# Shaping a minibinder against a DUF6294 protein

The target, a DUF6294 domain-containing protein from Mycobacteriales, possibly a single domain of it: MRTRITRSLSVAAAWIVLGAALPATAHAGPTERRFHWDELRSGDCRMYDATWKVNSSGVATFDANLISSTGDDAWLMHAELFDRNDSYLVNLVVKNRPPDPGDRGKFVMGLPFANRSTRWIAEGKFDRKWFPLVDGMKLRSHC

The starting design, a 64-residue minibinder: DELDDNEPRQWLIYDRRTGEMFLVNLPWRELGRFFRRYGLDPDDVEIYYFDDRDPRRLRRRRFR

In silico complex, binder last:
Amino acid sequence: MRTRITRSLSVAAAWIVLGAALPATAHAGPTERRFHWDELRSGDCRMYDATWKVNSSGVATFDANLISSTGDDAWLMHAELFDRNDSYLVNLVVKNRPPDPGDRGKFVMGLPFANRSTRWIAEGKFDRKWFPLVDGMKLRSHC
Amino acid sequence: DELDDNEPRQWLIYDRRTGEMFLVNLPWRELGRFFRRYGLDPDDVEIYYFDDRDPRRLRRRRFR
């Protein structure tokens, strides 16, 4: 068989396949993202040293201190995840039984006592498919 | 009685040693792990929950 492959450029292009053993995942990205707020105010209430952590399994944990100057209050909060272009991705949902069944993204903390700081530790969840895109978070709060 | 140790609920936890107060949403069976994680001594805490019929009323539950 004397069939000639006369296009040496085609053969040279085959050598570019040398990168075919690409390290598709040269290293794993982060497995956790952390967001912090020094202080947030709403009505008679103050939240300070607030932290949300979100992880690659779609789990979120919250840790903050809250205080009401008047008591008999509640802090209501939605947590929104954003990508690096500030485009909305998804809300966190309450991991356990939501206090408002009609709004599973509403986190609620009762603040019955005036001038008593209480440490709120809560858990949320989100579809883990969003985690590689997560770059920011915003809290929508009302007390 | 009426409490389900596997059902998550809000617990208000007062640490008598430090005066610190926590609010958490966990099943009862997980509180021991929570105490160890946050350095709480179960002998020095008071644990309350909100009454299901009257949410303004706190009820106490002993850990041990």

The site on the target combined strand residues (Met109 to Leu111, Thr118 to Ile121, and Glu123) with loop residues (Asn96 to Pro99, Pro112, Phe113 and Arg116). The binder's second strand paired with the target's backbone at Arg119 and Ile121, while its first helix covered the side chains of those residues. A binder loop near the N-terminus reached target Asn96 and Arg97.

All structures and binding outcomes here came from computer prediction, and none was measured. Each mutant was built on the working design, the best so far, and ranked against it.

## The paired strand and its flanks

The first mutant combined p.Met21Val with p.Leu23Ile and ranked far worse. Binder Met21 had rested against target Arg116 and Thr118, and Leu23 against Met109, while their backbones made the strand pairing. The mutant could not be docked with confidence. Both swaps kept nonpolar character but changed shape, and their effects could not be separated.

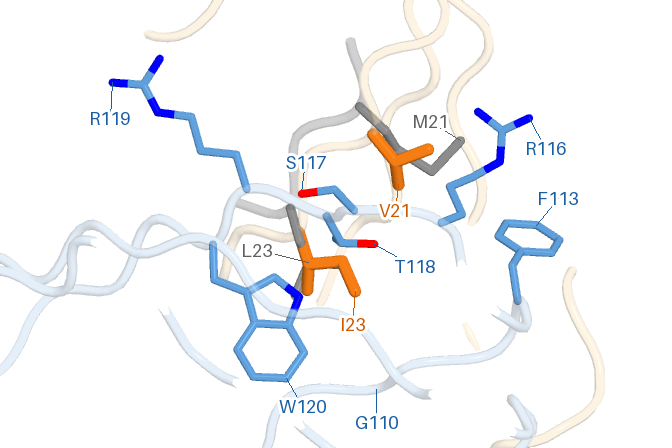
The swaps p.Met21Val and p.Leu23Ile near target Phe113, Arg116, Thr118 and Arg119, with old side chains in gray, new ones in orange and target residues in blue. These views use one predicted model apiece and draw its polar contacts as dashes; only those that persist from model to model count as bonds in the text.

With p.Pro8Ile and p.Leu58Arg, the design also ranked far worse. Pro8, in the binder's loop, had touched target Asn96, and Leu58, in its fourth strand, had lain against target Phe113. No reliable complex emerged. Losing proline's rigidity or placing a charge at a nonpolar contact could each have contributed.

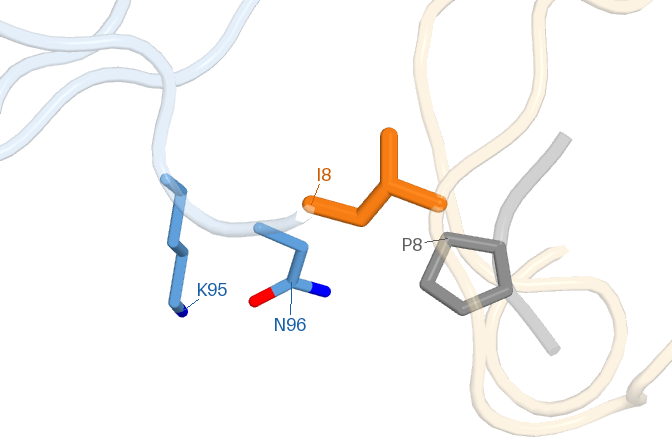
The swap p.Pro8Ile beside target Lys95 and Asn96.

The pair p.Leu23Val and p.Tyr38Ile ranked worse. Binder Val23 kept the strand pairing and the contact with target Met109, and also touched Trp120. In the helix, Tyr38 had covered target Arg119 and Ile121, whereas Ile38 made no lasting contact. That loss seemed the likelier cause, and a new contact between binder Arg56 and target Asp73 did not compensate.

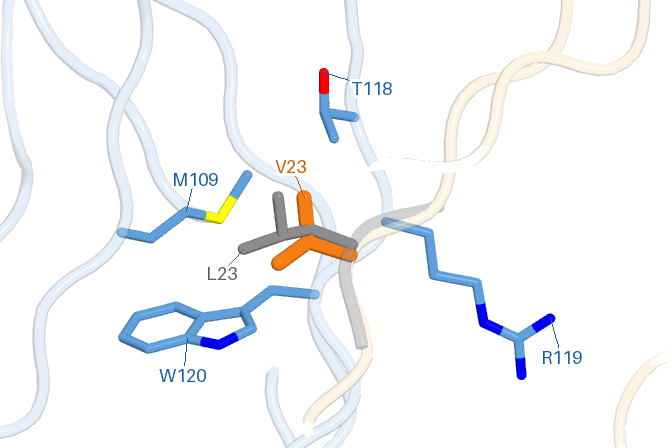
The swap p.Leu23Val among target Met109, Thr118, Arg119 and Trp120.

A mutant carrying p.Glu7Asp and p.Tyr38Leu ranked worse, with no dependable binding mode. Binder Glu7 had formed a salt bridge with target Arg97, and aspartate offered the same charge with less reach. Leucine removed the ring that had lain over target Arg119 and Ile121. Either change might have mattered.

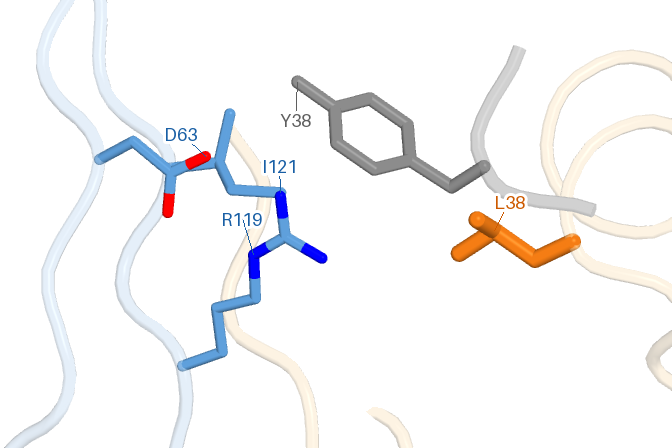
The swap p.Tyr38Leu near target Asp63, Arg119 and Ile121.

Together, p.Gln10Ser and p.Leu26Asn ranked far worse. Gln10, in the binder's first strand, had hydrogen-bonded to the backbone of target Val108, while Leu26, in the second, had only grazed target Glu123. The mutant's placement was uncertain. Serine may have been too short for that bond, or the polar asparagine may have disturbed the binder's own packing.

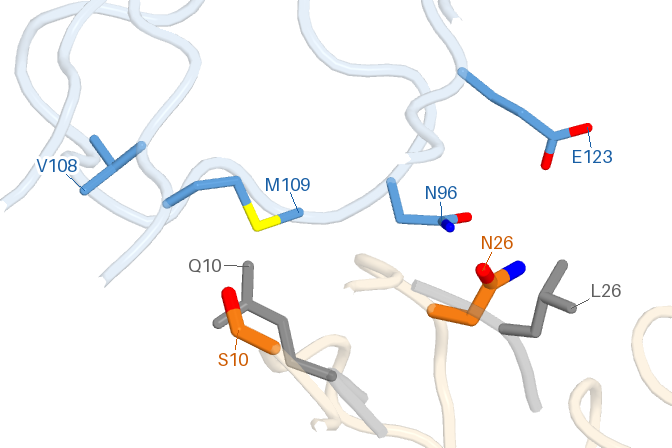
The swaps p.Gln10Ser and p.Leu26Asn with target Asn96, Val108, Met109 and Glu123.

## The binder's loop and both ends of its second strand

On its own, p.Pro8Glu ranked worse. The proline had sat against target Asn96, and with glutamate no trustworthy complex was found, despite the positive charge of target Arg97 nearby. Proline's ring restricts the backbone and perhaps held the binder's loop in a useful shape.

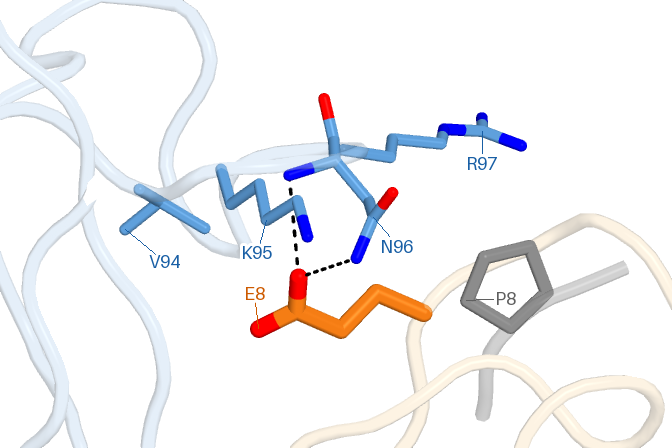
The swap p.Pro8Glu beside target Val94, Lys95, Asn96 and Arg97.

The single swap p.Met21Tyr ranked far worse. Methionine had fitted against target Arg116 and Thr118, but the tyrosine mutant had no convincing docked position. A broad, rigid ring was probably hard to accommodate so close to the paired backbones.

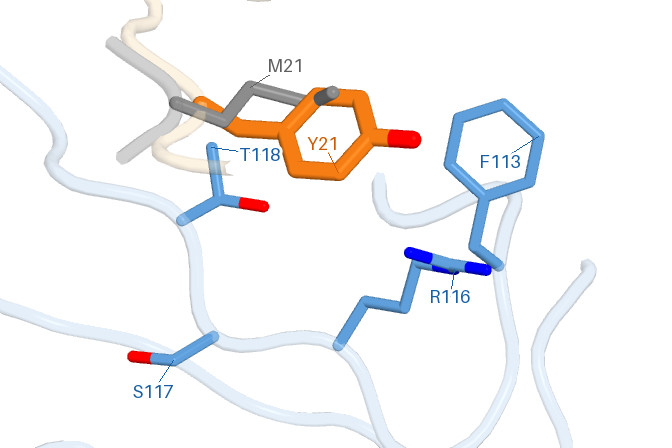
The swap p.Met21Tyr near target Phe113, Arg116, Ser117 and Thr118.

Introducing p.Leu26Arg gave a mutant that ranked worse. Where leucine had brushed target Glu123, arginine formed a salt bridge with it, and another appeared between binder Glu20 and target Arg119. These gains did not explain the result. Exposed salt bridges often contribute little, and leucine may have supported the binder's fold.

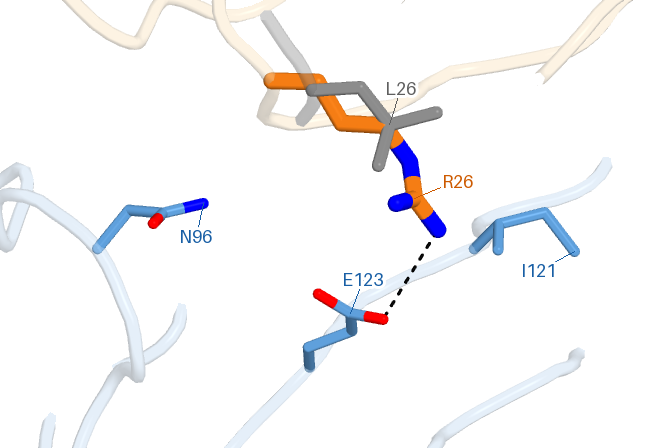
The swap p.Leu26Arg with target Asn96, Ile121 and Glu123.

Combining p.Pro8Arg and p.Leu23Lys ranked far worse and left the binding mode unresolved. The former removed the proline at target Asn96, and the latter put a charge where leucine had met the nonpolar target Met109. Both added positive charge toward a site already rich in arginine, which may have hurt further.

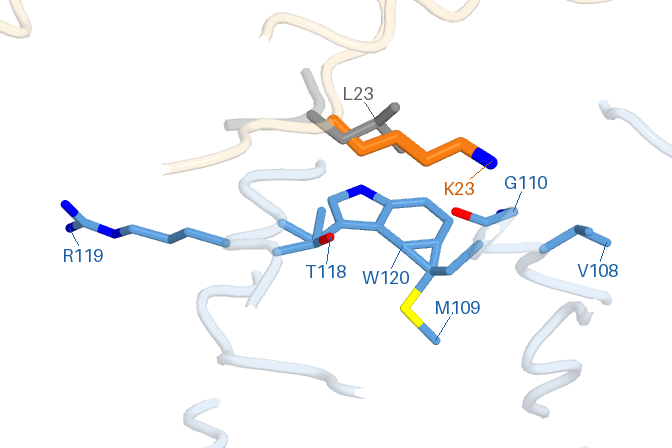
The swap p.Leu23Lys near target Val108, Met109, Thr118 and Trp120.

The mutant with p.Asn25Phe ranked far better and became the working design. At this position in the binder's second strand, asparagine had made a backbone hydrogen bond to target Asn96, whereas phenylalanine lay against target Pro99. Aromatic faces stack well on proline rings, a plausible source of the gain. Binder Pro8 also gained contact with target Arg97, and Gln10 moved its hydrogen bond from target Val108 to Gly110 while touching Met109. Binder Tyr38 lost contact with target Arg119.

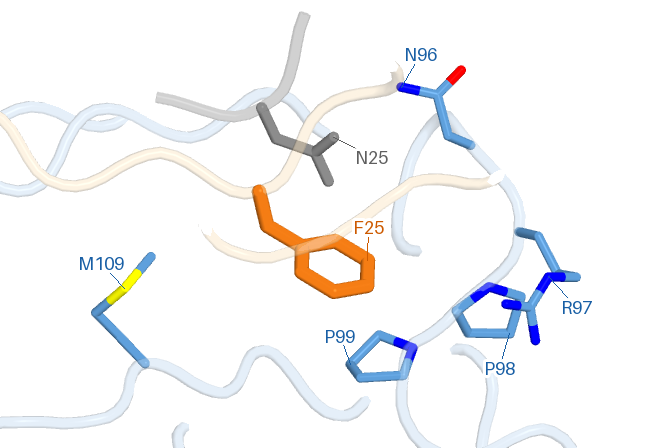
The swap p.Asn25Phe with target Asn96, Arg97, Pro98, Pro99 and Met109.

## The helix and the sheet beside it

Alone, p.Tyr38Val ranked far worse. The tyrosine had still been resting on target Ile121, and without it the complex could not be modelled confidently. Like isoleucine and leucine before it, valine probably lacked the reach and broad face needed to span the gap from helix to target.

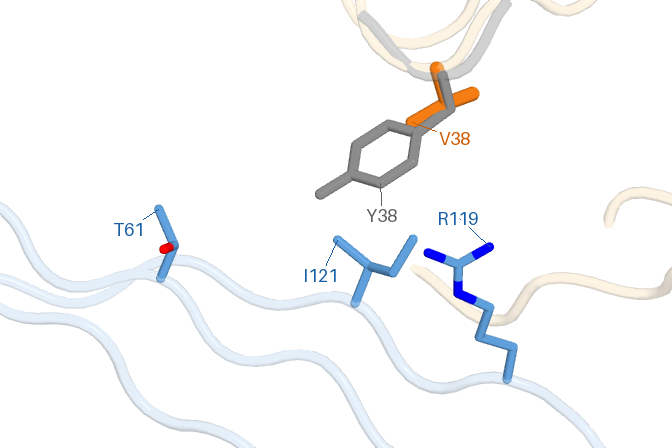
The swap p.Tyr38Val near target Thr61, Arg119 and Ile121.

The swaps p.Leu23Tyr and p.Arg33Glu together ranked better, and both were carried forward. Binder Leu23 had touched target Met109 and Thr118. Tyr23 kept the strand pairing, lay against target Met109, Gly110 and Trp120, and hydrogen-bonded to the Gly110 backbone, while binder Gln10 lost its contacts there. In the helix, Arg33 had bridged to target Glu123 but sat near the like charge of target Lys95, and Glu33 made no persistent contact. Binder Tyr38 regained target Arg119. The tyrosine's added contacts, relief of repulsion, or both could have been responsible.

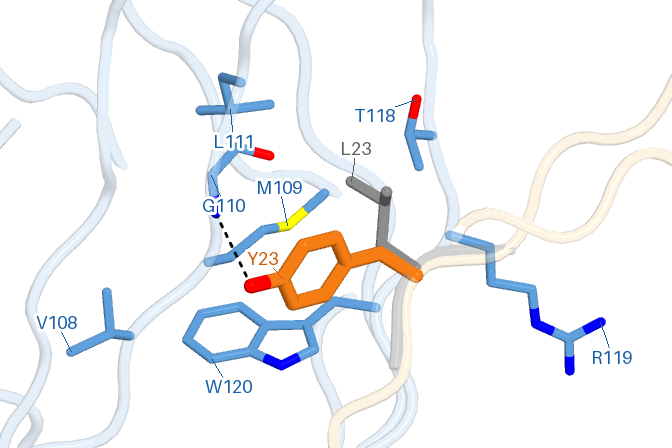
The swap p.Leu23Tyr among target Met109, Gly110, Leu111, Thr118 and Trp120.

A mutant bearing p.Tyr14Trp and p.Phe25Lys ranked far worse. Tyr14, in the binder's first strand, had skimmed target Arg116, and tryptophan found no stable contact. Binder Phe25 had covered target Pro98 and Pro99, whereas lysine instead hydrogen-bonded to the backbone of target Arg97. Binder Met21 and Val24 gained contacts with target Arg116 and Ile121, respectively, but uncovering the prolines probably cost more.

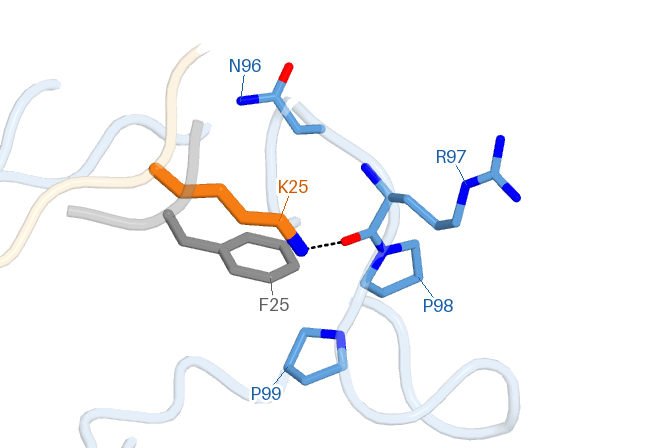
The swap p.Phe25Lys beside target Asn96, Arg97, Pro98 and Pro99.

Pairing p.Tyr14Phe with p.Tyr38Lys also ranked far worse, yielding no credible complex. Binder position 14, at the fringe near target Arg116, lost only a hydroxyl. Position 38 exchanged its ring over target Arg119 and Ile121 for a positive charge that Arg119 could repel. This looked the harsher change, although it was not isolated.

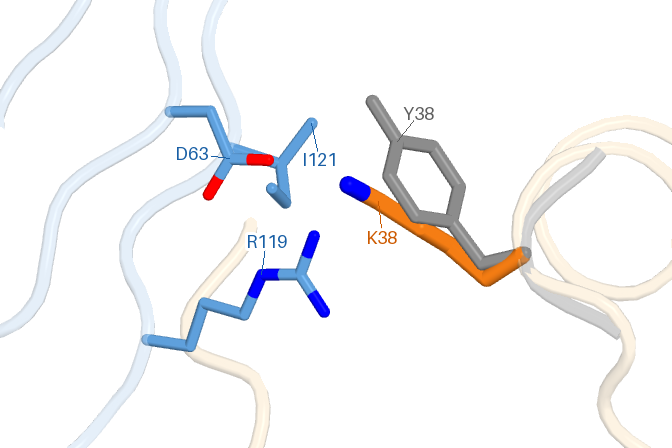
The swap p.Tyr38Lys, laid onto the earlier design's pose, near target Asp63, Arg119 and Ile121.

## The strand faces toward the target's loops

With p.Leu12His and p.Met21Thr, the mutant ranked far worse. Leu12, in the binder's first strand, had lightly touched target Phe113 and Thr118, while histidine settled against target Pro112. Binder Met21 had contacted target Thr118 and paired with the Arg119 backbone, but threonine only grazed them. Binder Tyr23 also lost its bond to target Gly110, though binder Arg37 gained a salt bridge with target Glu123. The more polar side chains seemed to loosen the strand pairing.

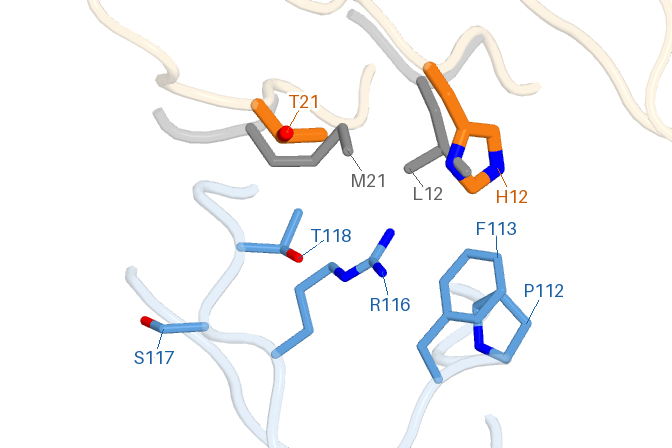
The swaps p.Leu12His and p.Met21Thr with target Pro112, Phe113, Arg116 and Thr118.

The combination of p.Tyr14Phe and p.Phe22Met ranked far worse, and its docking was unreliable. Binder Phe22 had lain against target Arg119, whose long side chain suits a flat ring, and flexible methionine may have covered it less well. Yet both mutants lacking the hydroxyl of binder Tyr14, near target Arg116, had fared badly, so that swap could not be dismissed.

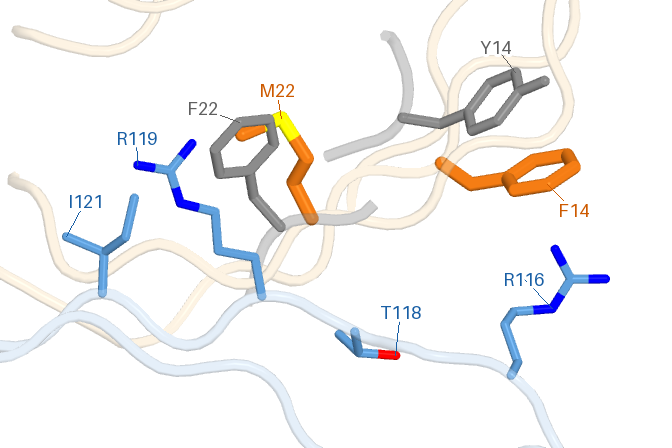
The swaps p.Tyr14Phe and p.Phe22Met with target Arg116, Thr118, Arg119 and Ile121.

Making p.Met21Ile alongside the reversion p.Tyr23Leu ranked better, and this mutant became the working design. Binder Ile21 kept the backbone pairing and extended methionine's contact with target Thr118 to Phe113 and Arg116. Leu23 gave up target Gly110 and Trp120 and returned to Met109 and Thr118. Binder Gln10 recovered its contacts with target Met109 and Gly110, including the hydrogen bond, while Tyr38 again lost target Arg119. Isoleucine favors strands and offers more nonpolar bulk than valine or threonine, which may have helped, but neither swap could be credited alone.

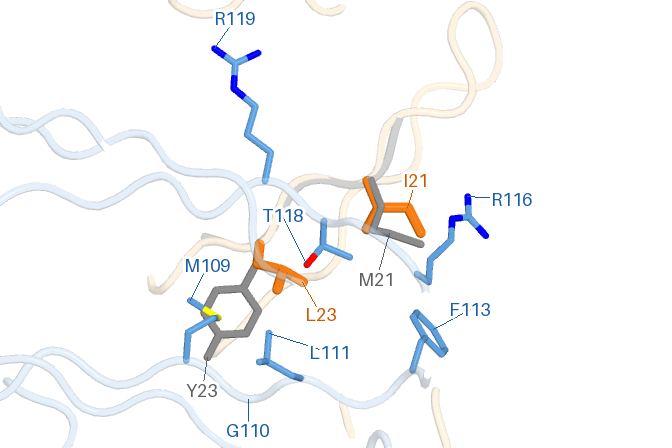
The swaps p.Met21Ile and p.Tyr23Leu with target Met109, Gly110, Phe113, Arg116 and Thr118.

The swap p.Phe25Met ranked worse. Phenylalanine had stayed on target Pro99, whereas methionine merely brushed target Asn96, Val108 and Met109. This suggested that the proline contact depended on a flat ring as well as nonpolar character.

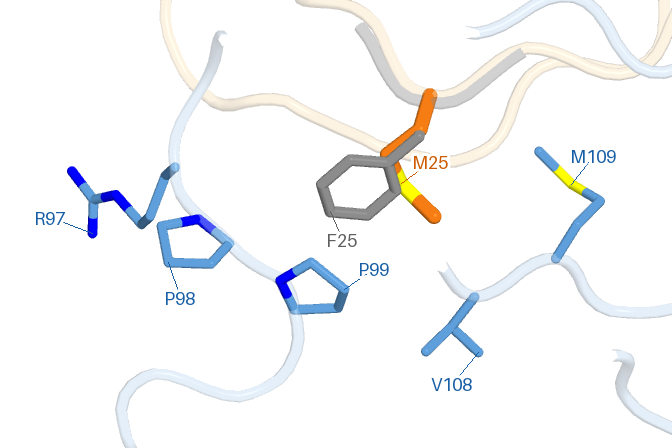
The swap p.Phe25Met near target Pro98, Pro99, Val108 and Met109.

## The whole interface

The best design overall retained p.Met21Ile, p.Asn25Phe and p.Arg33Glu. It ranked far better than the start, and its interface was predicted with confidence.

Its sequence: DELDDNEPRQWLIYDRRTGEIFLVFLPWRELGEFFRRYGLDPDDVEIYYFDDRDPRRLRRRRFR

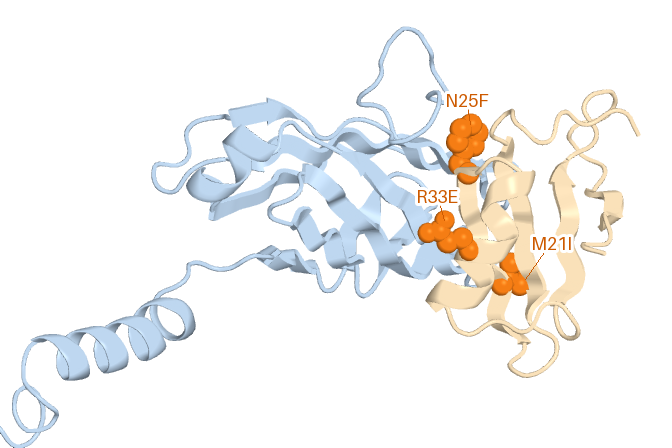
The whole final complex, with the target in pale blue, the binder in pale orange and side chains that differ from the start as orange spheres.

The predictions favored a binder strand paired with the backbone of target Arg119 and Ile121 and lined with well-fitted nonpolar side chains. The clearest preference was for phenylalanine at binder position 25, against target Pro99. Position 21 suited a medium-sized nonpolar residue, isoleucine or methionine, toward target Phe113, Arg116 and Thr118. Position 23 accepted leucine or tyrosine over target Met109, and either Tyr23 or, alongside Leu23, binder Gln10 could bond to the target Gly110 backbone.

Around that strand, the predictions favored keeping binder Tyr38 over target Ile121 and Pro8 at target Asn96. Binder Phe22 on target Arg119, Leu12 and Leu58 on target Phe113, and the salt bridge from binder Glu7 to target Arg97 also remained, although none was tested alone. Nor was binder Glu33, which removed a positive charge near target Lys95.

The changes to avoid, by these predictions, were tyrosine or probably a small side chain at binder position 21, loss of the rings at 8, 25 and 38, and charges in place of nonpolar contacts. A new salt bridge from binder position 26 to target Glu123 was not enough to improve predicted binding.